# Nanobody variants against a bacterial mitomycin resistance protein

Target, mitomycin resistance protein: MNPAKVDRARLHRLEDLPNIGKACAADLRLIGITTPAQLTGRDPYELYDLLCVATATRQDPCMIDVFVSIVRFMDGGPSQPWWAYTAERKARQAAQRQPSAR

Starting nanobody (both chains numbered sequentially): QVQLVESGGGSVQAGGSLRLSCAASGYTDSIQIMGWFRQAPGKEREGVAALLKRSGIAYYADSVKGRFTVSLDNAKNTVYLQMNSLKPEDTALYYCAAGGPNIGPLLDPRYYDYWGQGTQVTVSA

All structures and outcomes described here came from computation, and no affinity was measured.

## Trial 1: p.Arg54Lys

The p.Arg54Lys swap reduced predicted binding relative to the parent, initially the starting nanobody. In CDR2, Arg54 had rested against target Tyr45 and formed a salt bridge with target Asp49. Lysine kept the Tyr45 contact but lost the bridge and lay near the like-charged target Arg92. Binder Ser55 gained a backbone hydrogen bond to Asp49, apparently too little to compensate. Positive charge alone seemed insufficient without arginine's longer reach and broad guanidinium group.

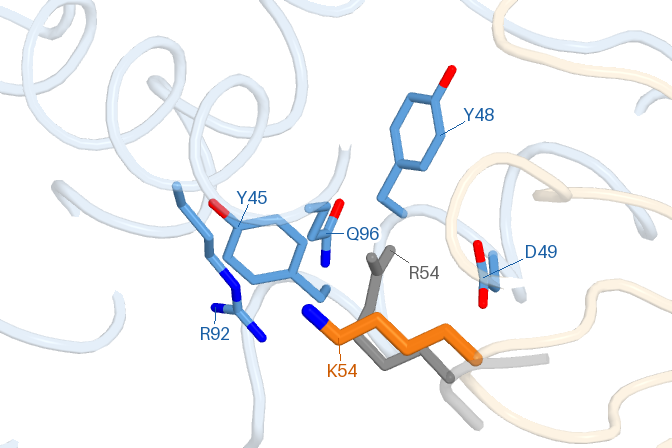
The p.Arg54Lys swap near target Tyr45, Asp49 and Arg92, with the old side chain gray, the new one orange and target residues blue. The close-ups each come from a single predicted structure, whose polar contacts are dashed; the text follows the consensus of the predictions, so the two can differ.

## Trial 2: p.Asn102Trp/p.Leu106Val/p.Asp113Glu

These CDR3 swaps were predicted to be severely damaging, and no reliable binding mode emerged. Asn102 had made a backbone hydrogen bond to target Arg58, whereas Asp113 had no stable contact. Leu106 had lain against target Val53, Ala56, Thr57 and Arg58 and bonded to Ala56 backbone to backbone. Shortening it or introducing a bulky tryptophan may have unseated the loop.

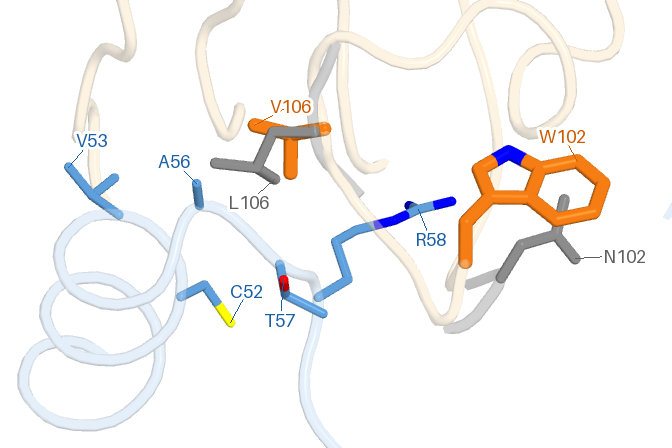
The p.Leu106Val and p.Asn102Trp swaps overlaid on the parent's pose near target Val53, Ala56 and Arg58.

## Trial 3: p.Tyr114Gln

Predicted binding was essentially unchanged by p.Tyr114Gln, and the parent was kept. Neither side chain at this CDR3 position consistently touched the target, so the aromatic ring appeared dispensable for recognition.

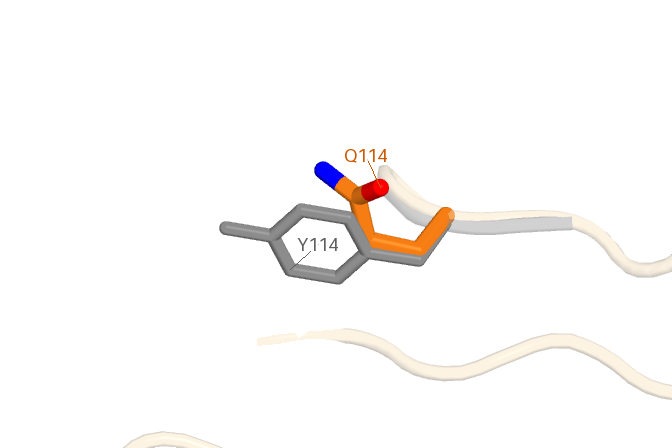
The p.Tyr114Gln swap, with the parent overlaid on the new pose and no target residue close enough to draw.

## Trial 4: p.Ser30Asn

The CDR1 swap p.Ser30Asn was predicted to be tolerated but was not adopted. Serine had only grazed target Arg97, while the longer asparagine hydrogen-bonded to it. A bond at this edge of the interface may do little more than replace one with water.

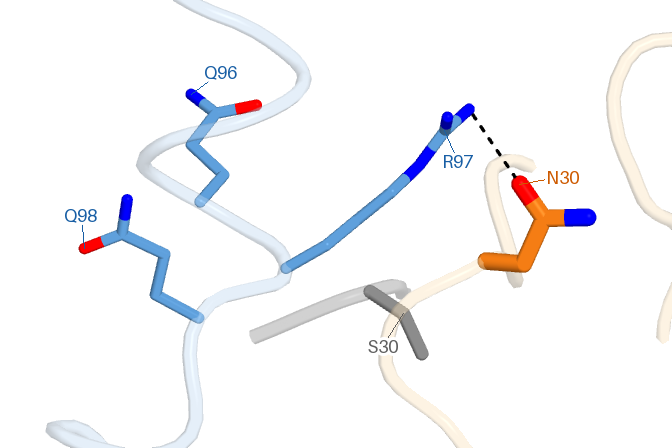
The p.Ser30Asn swap beside target Gln96, Arg97 and Gln98.

## Trial 5: p.Asp29Tyr/p.Ser30Tyr/p.Ser55Glu

This combination was predicted to destabilize the complex greatly, leaving its arrangement uncertain. In CDR1, Asp29 and Ser30 had only brushed target Gln96 and Arg97, respectively. In CDR2, Ser55 had packed against and hydrogen-bonded to target Asp49. A glutamate there could repel Asp49, although the bulky tyrosines may also have contributed.

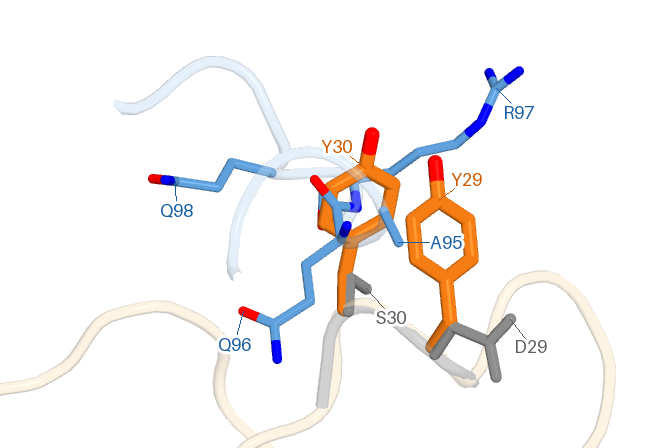
The p.Ser30Tyr and p.Asp29Tyr swaps overlaid on the parent's pose near target Gln96 and Arg97.

## Trial 6: p.Asp29Gln/p.Ile57Thr/p.Gly100Ala

Predicted binding was sharply reduced by these swaps. Ile57 in CDR2 had covered Asp49, Leu50 and Val53 on a target helix, but the smaller, more polar threonine reached only Val53. Ala100 in CDR3 preserved glycine's backbone hydrogen bond to target Arg58. Binder Gln29 and Tyr27 gained contact with target Gln98, and Arg54 bonded to the backbone of target Tyr45. Lost helix packing plausibly outweighed these additions, though no swap was isolated.

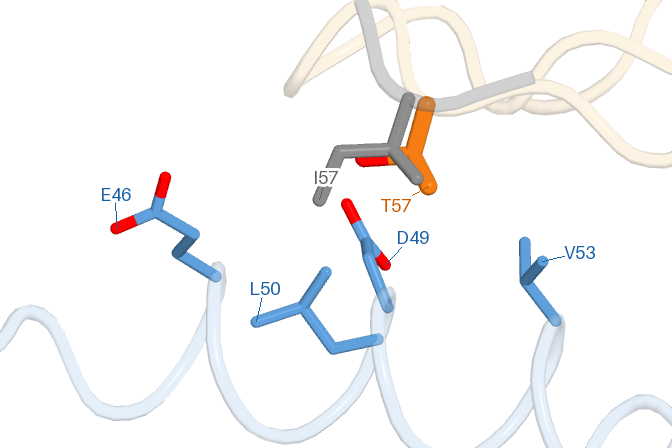
The p.Ile57Thr swap beside target Asp49, Leu50 and Val53.

## Trial 7: p.Arg54Asn/p.Ser55Leu/p.Leu106Asn

These swaps were predicted to be highly damaging and gave no dependable model of the complex. They removed the CDR2 side chains that formed the salt bridge and hydrogen bond with target Asp49, and made a hydrophobic CDR3 contact polar. Both loops probably lost their hold.

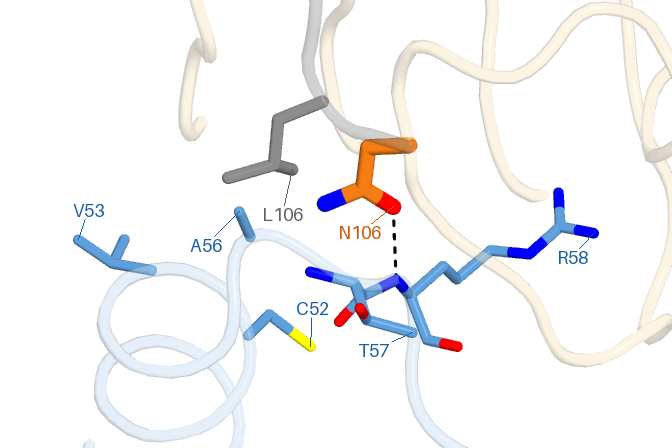
The p.Leu106Asn swap with target Val53, Ala56, Thr57 and Arg58.

## Trial 8: p.Tyr27Phe/p.Leu52Ile/p.Pro101Met

Together these swaps improved predicted binding, and the variant became the parent. Position 27 in CDR1 had no persistent target contact before or after, and Ile52 in CDR2 packed against target Asp49 as leucine had. In CDR3, Met101 gave up proline's faint contact with target Arg58, and Leu106 also ceased to pack there. The contacts did not explain the gain.

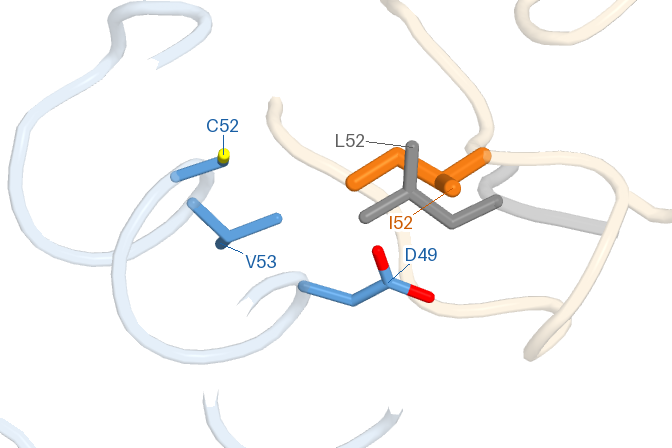
The p.Leu52Ile swap beside target Asp49, Cys52 and Val53.

## Trial 9: p.Ile103Leu/p.Gly104Pro/p.Leu106Ser

A large reduction in predicted binding followed these CDR3 swaps, and the binder could not be placed reliably. Ile103 had contacted target Asp60 and Pro61, and Gly104 had paired its backbone with that of target Arg58. Proline lacks an amide hydrogen and restricts backbone shape, so it may have broken that pairing. Ser106 also offered little hydrophobic surface for target Val53, Ala56 and Thr57.

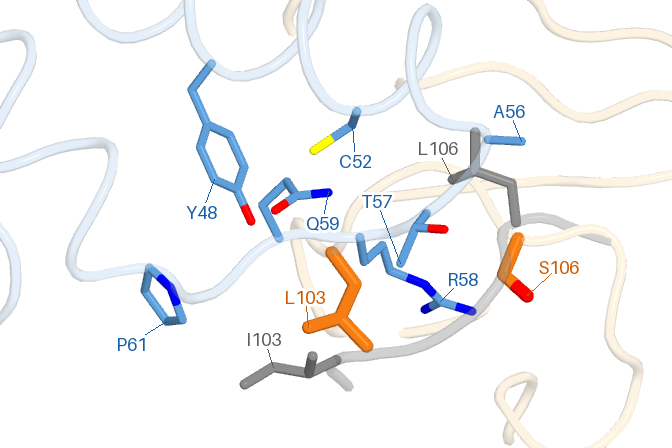
The p.Ile103Leu and p.Leu106Ser swaps overlaid on the parent's pose near target Ala56, Arg58 and Pro61.

## Trial 10: p.Ile33Leu/p.Tyr59Val/p.Gly104Arg

This set was predicted to destabilize the complex markedly, with no trustworthy pose. Ile33 in CDR1 had packed against target Arg58, and Tyr59 in CDR2 against target Val53 and Ala56. Valine may have been too short to replace the ring, while arginine at binder position 104 could have crowded or repelled Arg58.

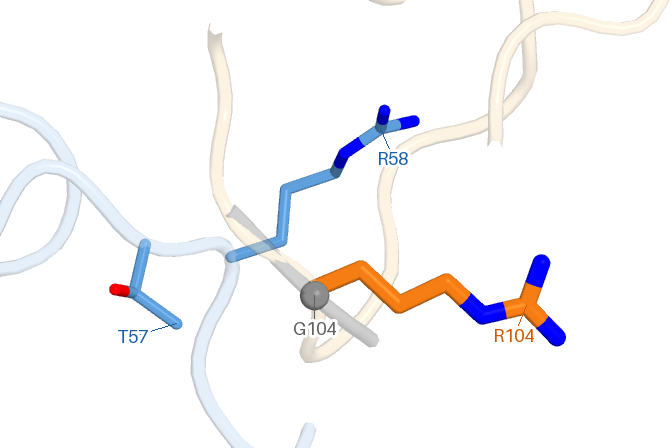
The p.Gly104Arg swap overlaid on the parent's pose beside target Thr57 and Arg58.

## Trial 11: p.Ser55Asn/p.Ala58Val/p.Ile103Tyr

These swaps reduced predicted binding. In CDR2, Asn55 preserved serine's interactions with target Asp49, and binder Val58, like alanine, merely skimmed target Val53. Tyr103 extended isoleucine's contacts to target Arg58 and Gln59. Around target Arg58, binder Gln32 gained a hydrogen bond and Tyr111 lost a backbone one, while Leu106 traded contact with Val53 for Arg58. The larger ring may have shifted CDR3 unfavorably, but the cause remained unresolved.

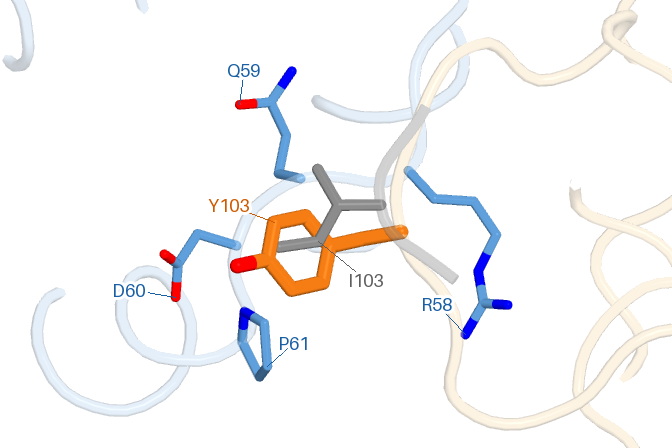
The p.Ile103Tyr swap beside target Arg58, Gln59, Asp60 and Pro61.

## Trial 12: p.Ile52Leu/p.Ile57Leu/p.Ile103Pro

The combination left predicted binding about the same and was not carried forward. Both leucines reproduced the isoleucines' contacts with the target helix, suggesting that branching mattered little there. Pro103 touched target Gln59 instead of Asp60 and Pro61, and Leu106 lost contact with target Val53, without evident net cost.

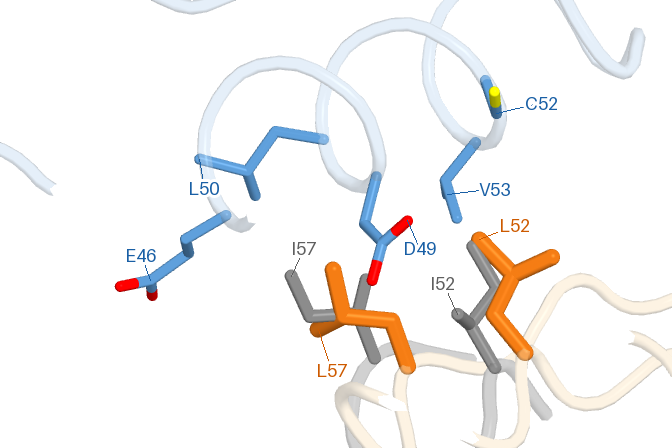
The p.Ile57Leu and p.Ile52Leu swaps beside target Asp49, Leu50 and Val53.

## Trial 13: p.Ile52Val/p.Ile57Leu/p.Gly99Phe

These swaps were predicted to be advantageous, and the variant replaced the parent. Val52 still touched target Asp49, and Leu57 kept Asp49 and Leu50 but not Val53. In CDR3, Gly99 had lacked a lasting contact, whereas Phe99 packed against target Arg58. Binder Leu106 also regained contact with that arginine, and a backbone hydrogen bond to it appeared at Met101 while Tyr111's disappeared. Ile103 and Leu106 lost their contacts with target Pro61 and Val53, respectively.

Aromatic rings suit arginine's flat, charged end and its aliphatic stem, making Phe99 a plausible source of the gain, though it was not tested alone.

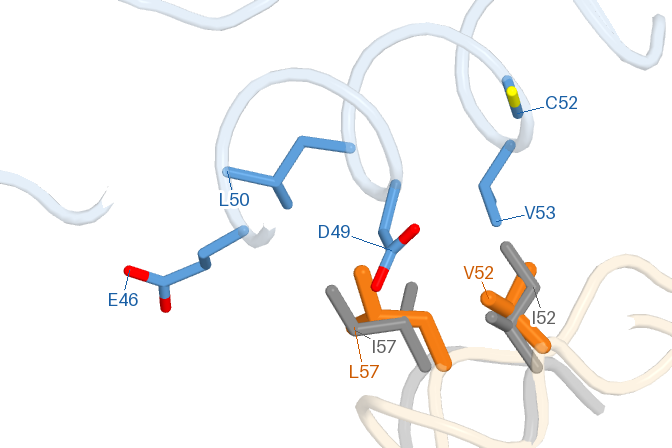
The p.Ile57Leu and p.Ile52Val swaps beside target Asp49, Leu50 and Val53.

## Trial 14: p.Met101Pro

Restoring the starting residue with p.Met101Pro was predicted to stabilize the complex, and this variant became the parent. Proline kept methionine's backbone hydrogen bond to target Arg58, although Ile103 lost contact with target Gln59. Because no contact was added, the benefit may have come from stiffening CDR3 in its bound shape. The gain in trial 8 might therefore have come from the other swaps, or the preference here might have depended on neighbors such as Phe99.

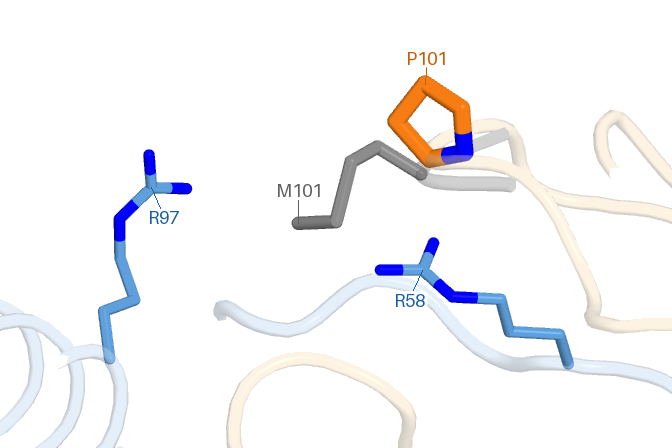
The p.Met101Pro swap near target Arg58 and Arg97.

## Trial 15: p.Val52Trp/p.Ser55Glu/p.Ala58Gly

Predicted binding was greatly reduced by these CDR2 swaps, and no convincing pose remained. Val52 and Ser55 had both lain against target Asp49, where tryptophan could have clashed and glutamate, as in trial 5, introduced a like charge. Binder Ala58 had scarcely met target Val53, though glycine might have loosened the loop.

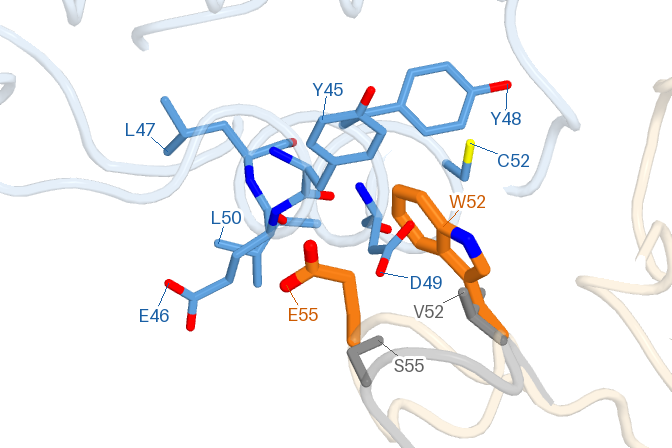
The p.Val52Trp and p.Ser55Glu swaps overlaid on the parent's pose near target Tyr45, Asp49 and Leu50.

## Trial 16: p.Val52Ala/p.Pro101Trp/p.Ile103Pro

These swaps were predicted to be strongly damaging. Ala52 still touched target Asp49, and Trp101 kept the backbone bond to target Arg58 while reaching Arg97. Pro103 added target Gln59 to the existing Asp60 contact. However, the binder's pose shifted, perhaps because tryptophan replaced a rigid proline with a bulky group or because alanine underfilled its site.

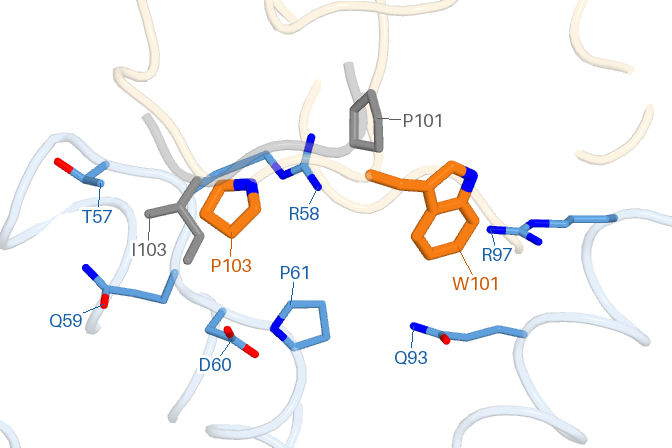
The p.Ile103Pro and p.Pro101Trp swaps near target Arg58, Gln59, Asp60 and Arg97.

## Trial 17: p.Ile103Pro

On its own, p.Ile103Pro was predicted to be tolerated, and the parent was retained. Proline contacted target Gln59 as well as Asp60. Binder Gln32 and the Gly100 backbone gained hydrogen bonds to target Arg58, while Asn102 lost its backbone bond. This neutral exchange suggested that trial 16's loss involved the swaps at positions 52 or 101.

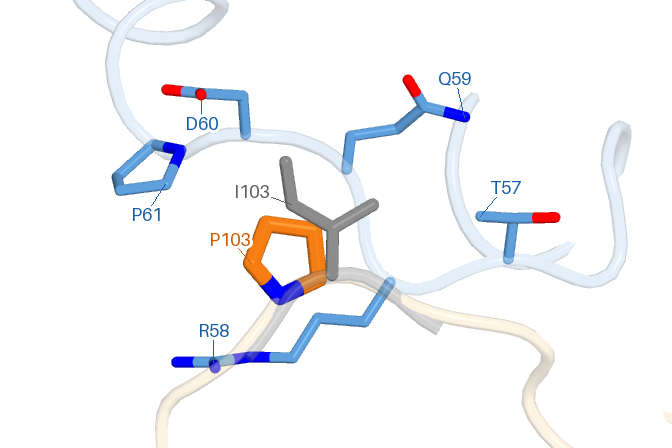
The p.Ile103Pro swap beside target Arg58, Gln59 and Asp60.

## Trial 18: p.Arg54Gln/p.Ala58Val/p.Leu106Phe

This combination was predicted to destabilize the complex severely, and its geometry could not be established. Neutral glutamine could not reproduce Arg54's salt bridge with target Asp49, and phenylalanine may have been too large for Leu106's place against target Ala56, Thr57 and Arg58. Binder position 58 had been only marginally in contact.

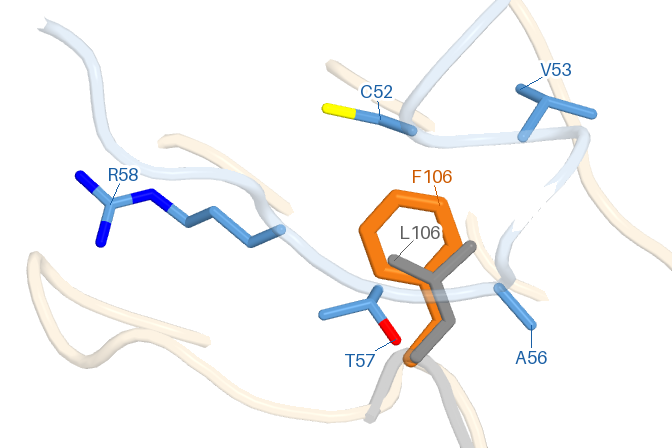
The p.Leu106Phe swap with target Ala56, Thr57 and Arg58.

## Final design and target preferences

The best design came from trial 14 and differed from the start by p.Tyr27Phe/p.Leu52Val/p.Ile57Leu/p.Gly99Phe. Its predicted binding was greatly improved, and its interface was modelled with confidence.

Final sequence: QVQLVESGGGSVQAGGSLRLSCAASGFTDSIQIMGWFRQAPGKEREGVAALVKRSGLAYYADSVKGRFTVSLDNAKNTVYLQMNSLKPEDTALYYCAAFGPNIGPLLDPRYYDYWGQGTQVTVSA

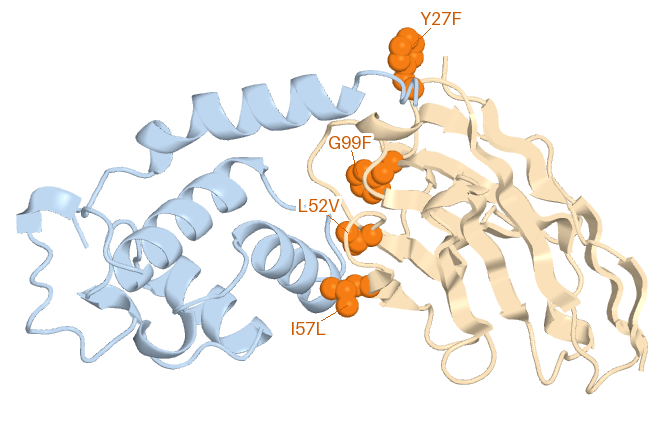
The final complex, with the target pale blue, the binder pale orange and side chains differing from the start as orange spheres.

At the target helix bearing Tyr45, Asp49 and Leu50, the predictions favored arginine at binder position 54 and a small hydrogen-bonding residue at 55, both engaging Asp49. Medium-sized aliphatic residues suited positions 52 and 57.

At the target loop from Ala56 to Asp60, they favored enclosing Arg58 with binder Ile33, Phe99 and Leu106, with Tyr59 against Ala56. Backbone hydrogen bonds from Pro101, Asn102, Gly104 and Leu106 secured this loop, and proline outperformed methionine at 101. Position 103 accepted isoleucine or proline, while swaps at 30 and 114 made little difference.

The predictions argued against replacing Arg54, even with lysine. On the weaker evidence of combined swaps, they also disfavored glutamate at 55, threonine at 57, tryptophan at 52, 101 or 102, and replacing Gly104 or Leu106. Extra contacts at the rim did not by themselves improve predicted binding.